Designing a minibinder against a YpoC-like protein

The target is a YpoC-like domain-containing protein from Fictibacillus, and the sequence used here may represent just one domain of it.

Target sequence: MNHPLFFSKDNKQEEFPFQEDLEGKSSSPEQLQHKFDQWKTERERIRQLFSERKLQEARKPMIDQLSCFIQALYWANKRRVDNLVQWQDTVASLPVKPVNTVERLEMIFNRPAHFTAWIQLNELFSEMEKKVAGYSRFPRQE

Starting binder, a 63-residue miniprotein: MSKEILLEMLKEYKEHTESIKGQIKLFEEYGGEDNKDAIDPLKMMIKQNKDSIKKLEKMIKEQ

Computed backbone of the complex, before any changes:
Amino acid sequence: MNHPLFFSKDNKQEEFPFQEDLEGKSSSPEQLQHKFDQWKTERERIRQLFSERKLQEARKPMIDQLSCFIQALYWANKRRVDNLVQWQDTVASLPVKPVNTVERLEMIFNRPAHFTAWIQLNELFSEMEKKVAGYSRFPRQE
Amino acid sequence: MSKEILLEMLKEYKEHTESIKGQIKLFEEYGGEDNKDAIDPLKMMIKQNKDSIKKLEKMIKEQ
């Protein structure tokens, strides 16, 4: 059963959150970097909503950025997000991921409009970007 | 698993544990009545991290 946070029937012809994955697009380094850049663009605005106690307004952009992180996580592991039915098992099996990713995602899923979710998501994005970028430090001479 | 990989994992678990402690401190100091529900999962994750750290330290010693 897909996760109700992302597959609500309340959507009114709006874009499905994993549309790029349904269309079969593969992750390129540029597309993956774009997901990290999206968080960098949005994180301060969302943090400000929490500081002003605008929790209802923070919910939608937090869910949007959570879907963005899930895409980055799967794409970095050469996977597409075609469903979230057994996501805990799938994420647990991914070799490139932050520590405690399943537990941290569970916390965010349970309370996306809570400041702990923002903190965890910010750390997950930063940690994931570092893992992805680790291969490009210096050119190698062979 | 190589010793270098185990050391990196150990570092990551330790850094995450310190982040969680900071989050708990923040919510205990400035939070409202809802913070208990947010704090309990964080405390559970600290316990889990302590277990993972112990296992990693043992594996590193046995290298």
């Amino acid at each position: 059963m897909n996760h109700p946070l992302f597959f609500s029937k309340d959507n009114k012809q709006e874009e499905f959150p994993f549309q790029e994955d349904l269309e079969g697009k593969s992750s390129s380094p540029e597309q993956l970097q774009h997901k990290f850049d999206q968080w960098k663009t949005e994180r301060e605005r969302i943090r400000q909503l929490f500081s002003e106690r605008k929790l209802q307004e923070a919910r939608k952009p937090m869910i949007d950025q959570l879907s963005c992180f899930i895409q980055a996580l799967y794409w970095a592991n050469k996977r597409r997000v075609d469903n979230l039915v057994q996501w805990q098992d799938t994420v647990a099996s991914l070799p490139v991921k932050p520590v405690n990713t399943v537990e941290r995602l569970e916390m965010i899923f349970n309370r996306p409009a809570h400041f702990t979710a923002w903190i965890q998501l910010n750390e997950l994005f930063s940690e994931m970007e570092k893992k992805v970028a680790g291969y490009s430090r210096f050119p190698r001479q062979e | 698993m190589s010793k270098e990989i185990l050391l990196e994992m150990l570092k990551e678990y330790k850094e995450h544990t310190e982040s969680i402690k900071g989050q708990i401190k923040l919510f205990e100091e400035y939070g409202g009545e809802d913070n208990k529900d947010a704090i309990d999962p964080l405390k559970m994750m600290i316990k889990q991290n302590k277990d993972s750290i112990k296992k990693l330290e043992k594996m590193i010693k046995e290298q």

The target's site combines helical residues (E103, R104, M107, F115, T116, I119, Q120, E123 and K131) with loop residues (V99, N100, R111 and H114). The binder faces it with helices 1 and 2. All structures and binding effects described here are predicted by computation, not measured. Each variant is built on, and compared with, the running best, which at first is the starting design.

1. N49Q lengthens an amide side chain on binder helix 2 that hydrogen-bonds to target N100. The variant underperforms in silico and is set aside. Its placement on the target is uncertain, but glutamine's extra methylene may carry the amide past its partner.

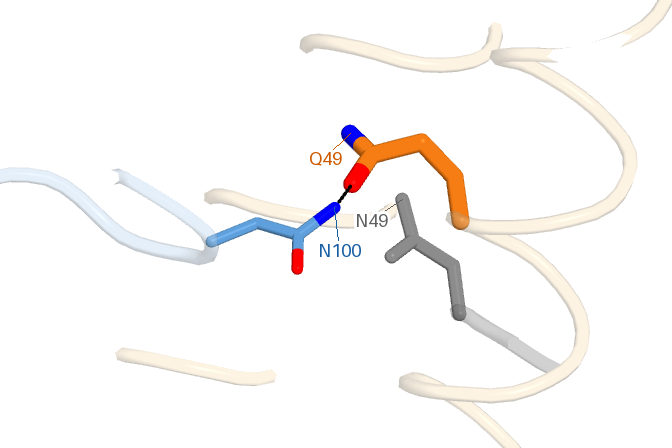
N49Q is shown near target N100, with the old side chain gray, the new one orange and target residues blue. Throughout, dashed lines are the polar contacts of just the one model drawn; the text counts only contacts that most of the models share.

2. D37T replaces a helix 2 aspartate that forms a salt bridge with target R111. Predicted affinity is essentially unchanged, and the mutation is not kept. No dependable bound structure emerges. Since threonine is uncharged, the result suggests that aspartate's salt bridge contributes little in this design.

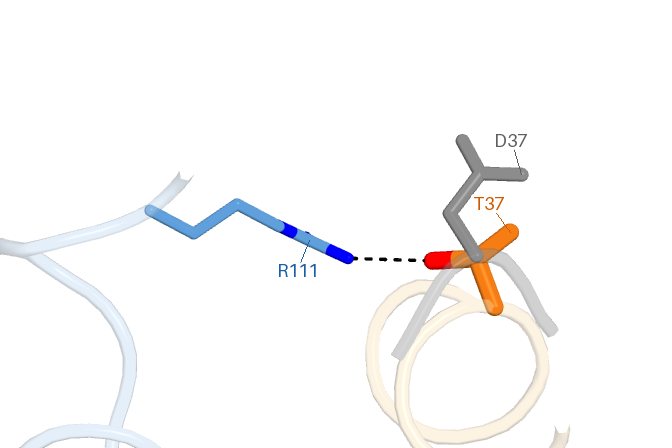
D37T is shown with target R111.

3. On binder helix 1, E12 rests against target V99 and pairs with target K131. The mutation E12Y is computed to be unfavorable, so glutamate stays. The variant's contacts cannot be assigned reliably, though losing the negative charge opposite the lysine is a plausible cause.

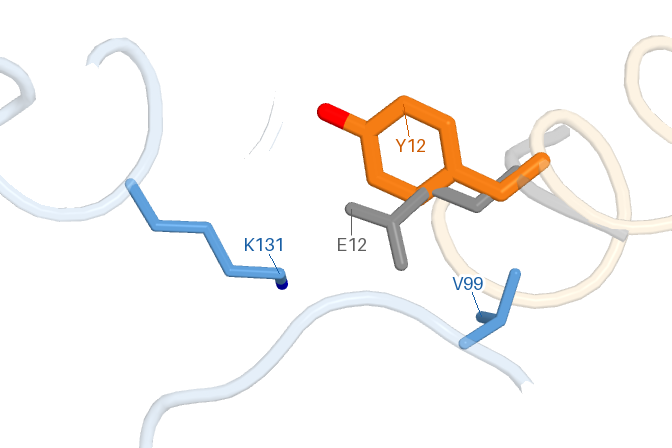
E12Y, laid onto the earlier design's pose, is shown with target V99 and K131.

4. S19D and M45Y are made together. Binder S19, on helix 1, hydrogen-bonds to target E123, while M45, on helix 2, lies against target N100, E103 and R104. The pair brings a predicted loss and is dropped. With the binding mode unresolved, neither mutation can be singled out: aspartate might repel E123, or the rigid tyrosine might fit less well than flexible methionine.

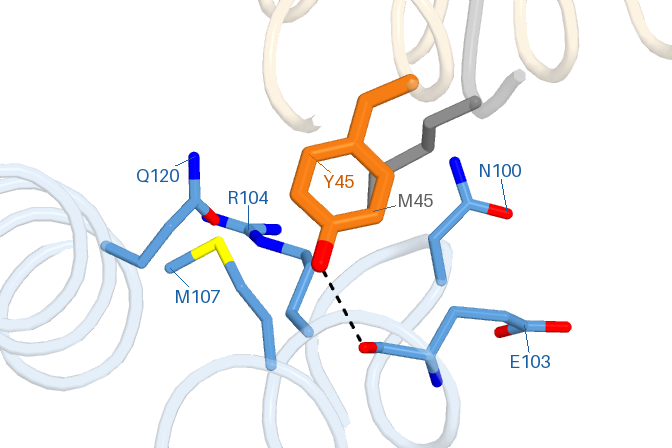
M45Y is shown among target N100, E103, R104, M107 and Q120.

5. H16W enlarges a helix 1 residue that touches target V99, N100 and R104 and hydrogen-bonds to the latter two. Predicted affinity falls, and histidine is retained. The modelled complex is too uncertain to interpret, but the indole ring may be too bulky for this largely polar spot.

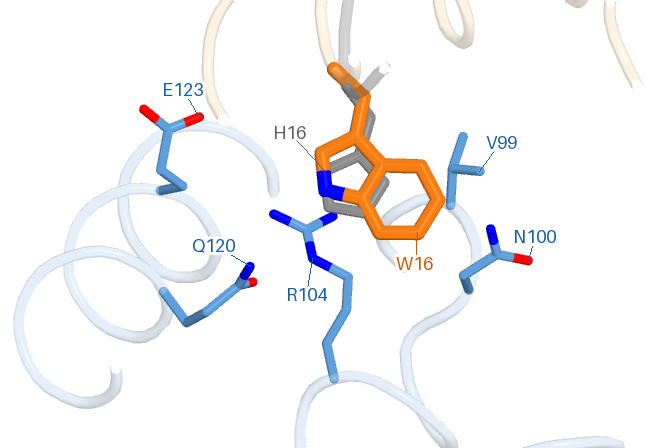
H16W is shown with target V99, N100, R104, Q120 and E123.

6. H16S puts a small hydroxyl side chain in place of the same histidine, the partner of target N100 and R104. The variant performs about as well in silico as the running best, which stays in place. Its orientation is again unclear. Taken with H16W, it suggests that the position tolerates shrinking better than enlargement.

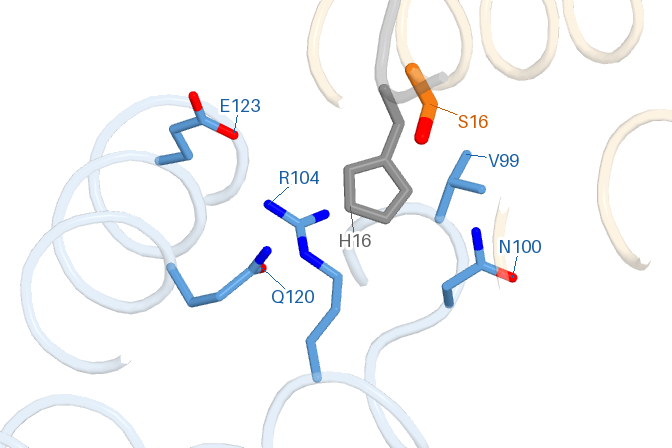
H16S is shown with target V99, N100, R104, Q120 and E123.

7. A38N changes a helix 2 alanine that only grazes target H114 and T116. The mutation is computed to be unfavorable and is discarded. There is no trustworthy structure to explain this, although an amide here might give up water without finding a good hydrogen-bond partner.

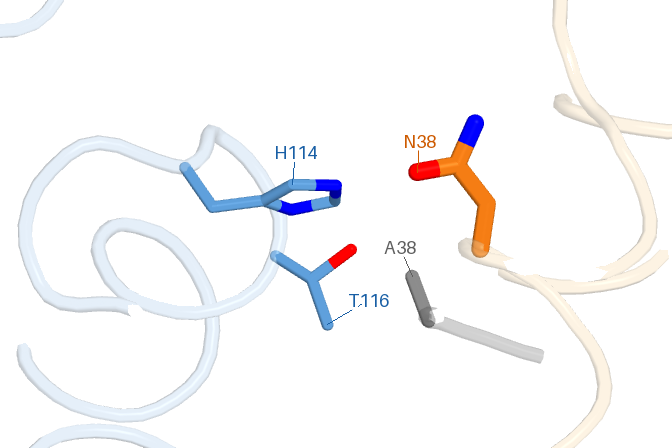
A38N is shown beside target H114 and T116.

8. S19T and Q23E both alter helix 1, where S19 bonds to target E123, and Q23 lies against target I119 and hydrogen-bonds to Q120. This variant underperforms in silico and is not carried forward. Its contacts remain undetermined. Glutamate would add negative charge near E123 and lose the amide's hydrogen-bond donor, but threonine's added methyl group could also be responsible.

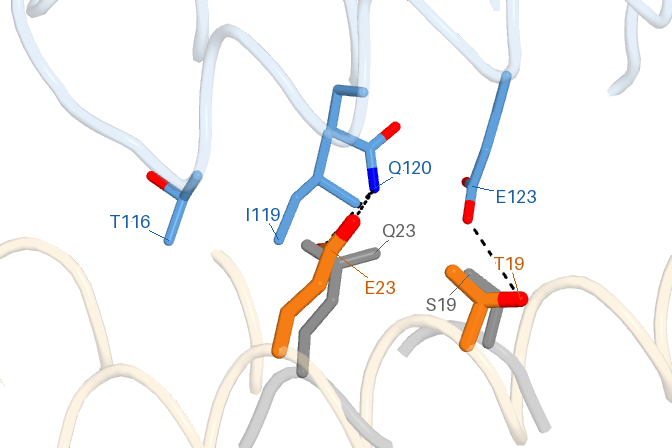
Q23E and S19T are shown with target T116, I119, Q120 and E123.

9. L26M changes the helix 1 residue resting on target F115, and A38V enlarges the alanine at the fringe of target H114 and T116. The predicted gain is large, and this variant becomes the running best. M26 still contacts F115, while V38 now fits against target R111, H114 and T116. Elsewhere, binder Q23 gains a hydrogen bond to T116, and binder M45 loses contact with N100. Valine plausibly fills space that alanine left empty, but the two mutations are not tested separately, so neither can take the credit alone.

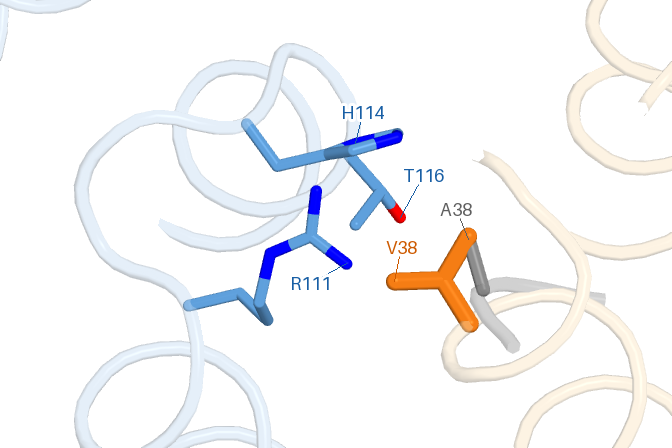
A38V is shown with target R111, H114 and T116.

10. E12T shortens and neutralizes the helix 1 glutamate that contacts target V99 and K131. Predicted affinity falls sharply, and the mutation is rejected. Threonine still touches V99, but the salt bridge is gone, as is the bond from binder Q23 to target T116. Since both tyrosine and threonine fare poorly here, the charge pairing with K131 probably matters.

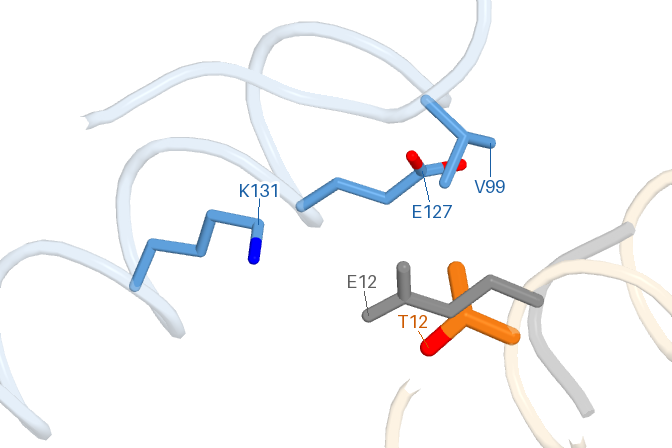
E12T is shown with target V99, E127 and K131.

11. Q23A cuts back the helix 1 glutamine that now bonds to target T116 and lies against I119. A large predicted loss follows, so glutamine stays. The variant cannot be placed with confidence. Alanine lacks both the reach and the amide for those contacts, which likely explains the cost.

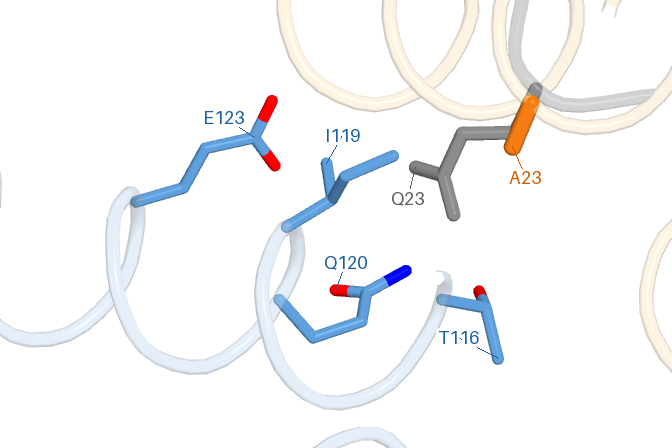
Q23A, laid onto the earlier design's pose, is shown with target T116, I119, Q120 and E123.

12. V38I adds one carbon to the helix 2 valine nestled against target R111, H114 and T116. The variant underperforms in silico, and valine is kept. Isoleucine touches the same residues, but the hydrogen bonds from binder Q23 to target T116 and from binder N35 to target H114 disappear. The extra bulk may nudge the partners apart, suggesting a tight limit on size.

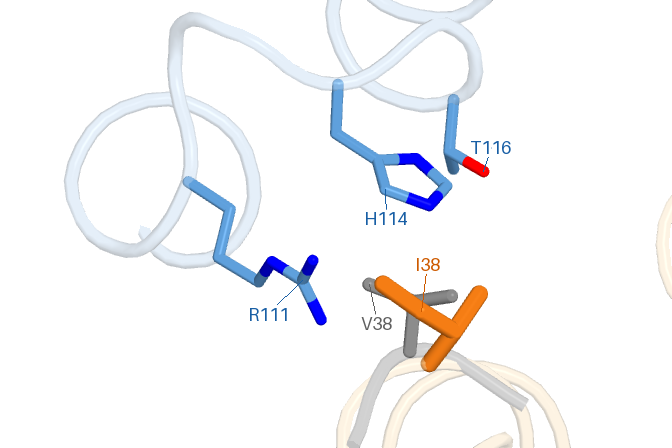
V38I is shown with target R111, H114 and T116.

13. D37E lengthens the helix 2 acid that pairs with target R111. Predicted affinity rises, and the mutation joins the running best. Glutamate keeps the salt bridge and also lies against the arginine. Because D37T made little difference in the starting design, the benefit may come from reach and packing more than from charge alone.

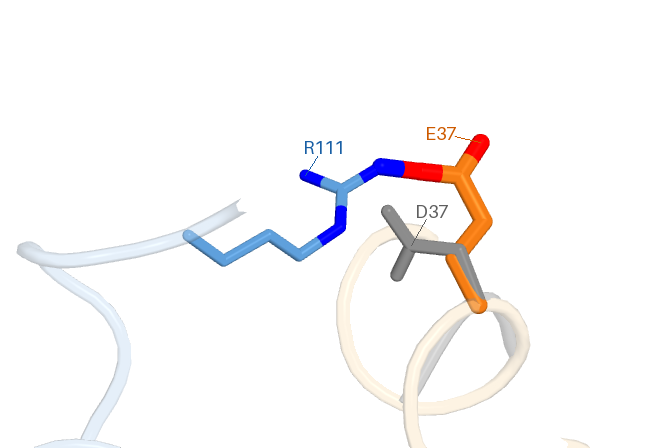
D37E is shown with target R111.

14. P41I replaces a helix 2 proline that contacts target M107. The mutation is computed to be favorable and is carried forward. Isoleucine also sits against M107, while binder M45 loses its contacts with target E103 and M107. The contacts alone do not explain the gain. Isoleucine may offer methionine a better nonpolar surface, and replacing proline restores a backbone NH that could steady the helix.

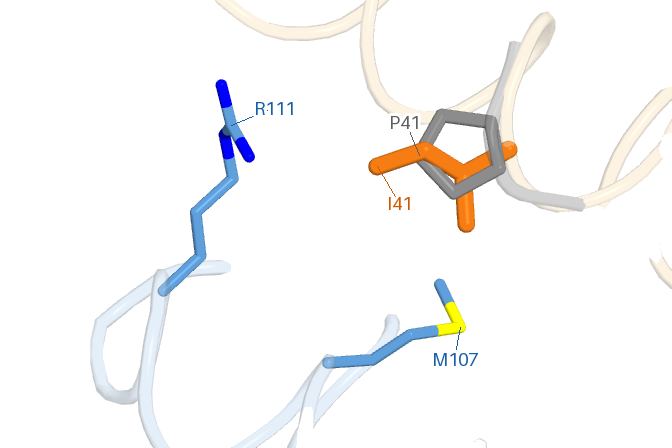
P41I is shown with target M107 and R111.

15. H16Y and Q48K are combined. On helix 1, H16 contacts and hydrogen-bonds to target N100 and R104; on helix 2, Q48 only brushes target E103. The variant underperforms heavily in silico and is dropped. K48 finds no consistent partner. Y16 touches V99, N100 and R104 and bonds to R104 and Q120, but no longer to N100. Binder Q23 trades its bond to T116 for bonds to Q120 and E123, and F27 gains contact with I119, while binder E12 and E37 lose their packing against V99 and R111. The larger ring may shift the whole interface, though Q48K could contribute.

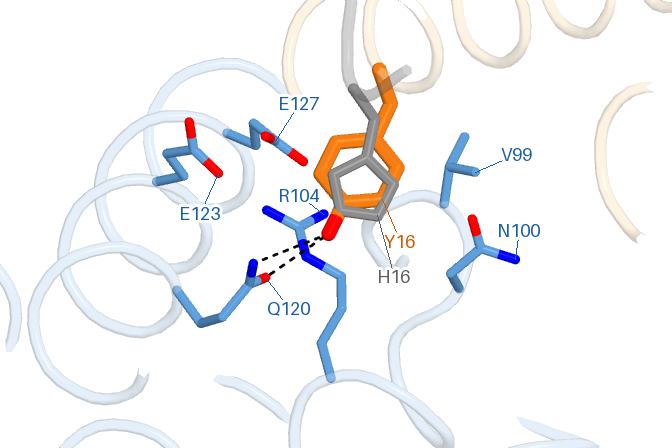
H16Y is shown with target V99, N100, R104, Q120, E123 and E127.

16. M9L, at a helix 1 position that scarcely reaches target V99, accompanies H16Y, again replacing the histidine bonded to N100 and R104. The predicted loss is large, and the running best stands. L9 remains peripheral, while Y16 and Q23 rearrange as in the previous variant. The backbone of binder D34 gains a bond to target R111, but binder E12 loses contact with V99 and F27 with H114. Tyrosine is never tested alone, yet it is the likely common cause, in keeping with H16W. New hydrogen bonds evidently need not offset displaced ones.

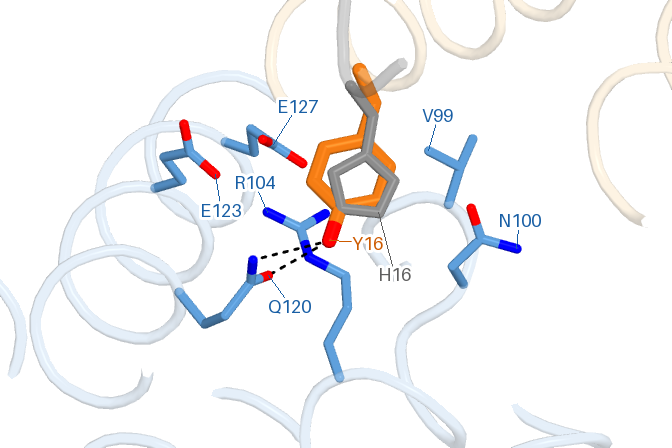
H16Y is shown with target V99, N100, R104, Q120, E123 and E127.

The overall best is variant 14, carrying L26M, D37E, A38V and P41I. It far outperforms the starting design in silico, and its interface is predicted with confidence.

Final sequence: MSKEILLEMLKEYKEHTESIKGQIKMFEEYGGEDNKEVIDILKMMIKQNKDSIKKLEKMIKEQ

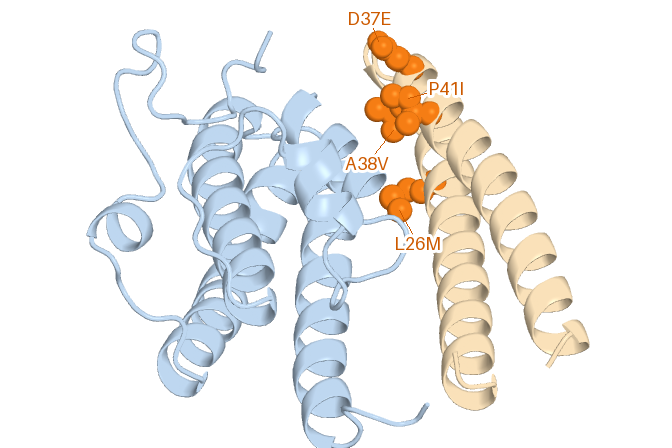
The final complex is shown with the target pale blue, the binder pale orange and the side chains that differ from the start as orange spheres.

On binder helix 1, the predictions favor glutamate at 12 opposite target K131, and glutamine at 23 reaching target T116 and I119. Position 16 appears to need a side chain of modest size: histidine bonds to target N100 and R104, although serine does about as well in the starting design. Binder M26 and F27 cover target F115, Y13 touches V99, and S19 bonds to E123, but their individual contributions are not isolated.

On helix 2, the predictions favor glutamate at 37 against target R111, a compact valine at 38 against H114 and T116, isoleucine at 41 beside L42 on target M107, and asparagine at 49 for N100. They argue against large aromatics at 16, removing the charge at 12, truncating 23, asparagine or isoleucine at 38, and lengthening 49. Overall, they favor closely fitted nonpolar side chains that leave the neighboring polar contacts in place.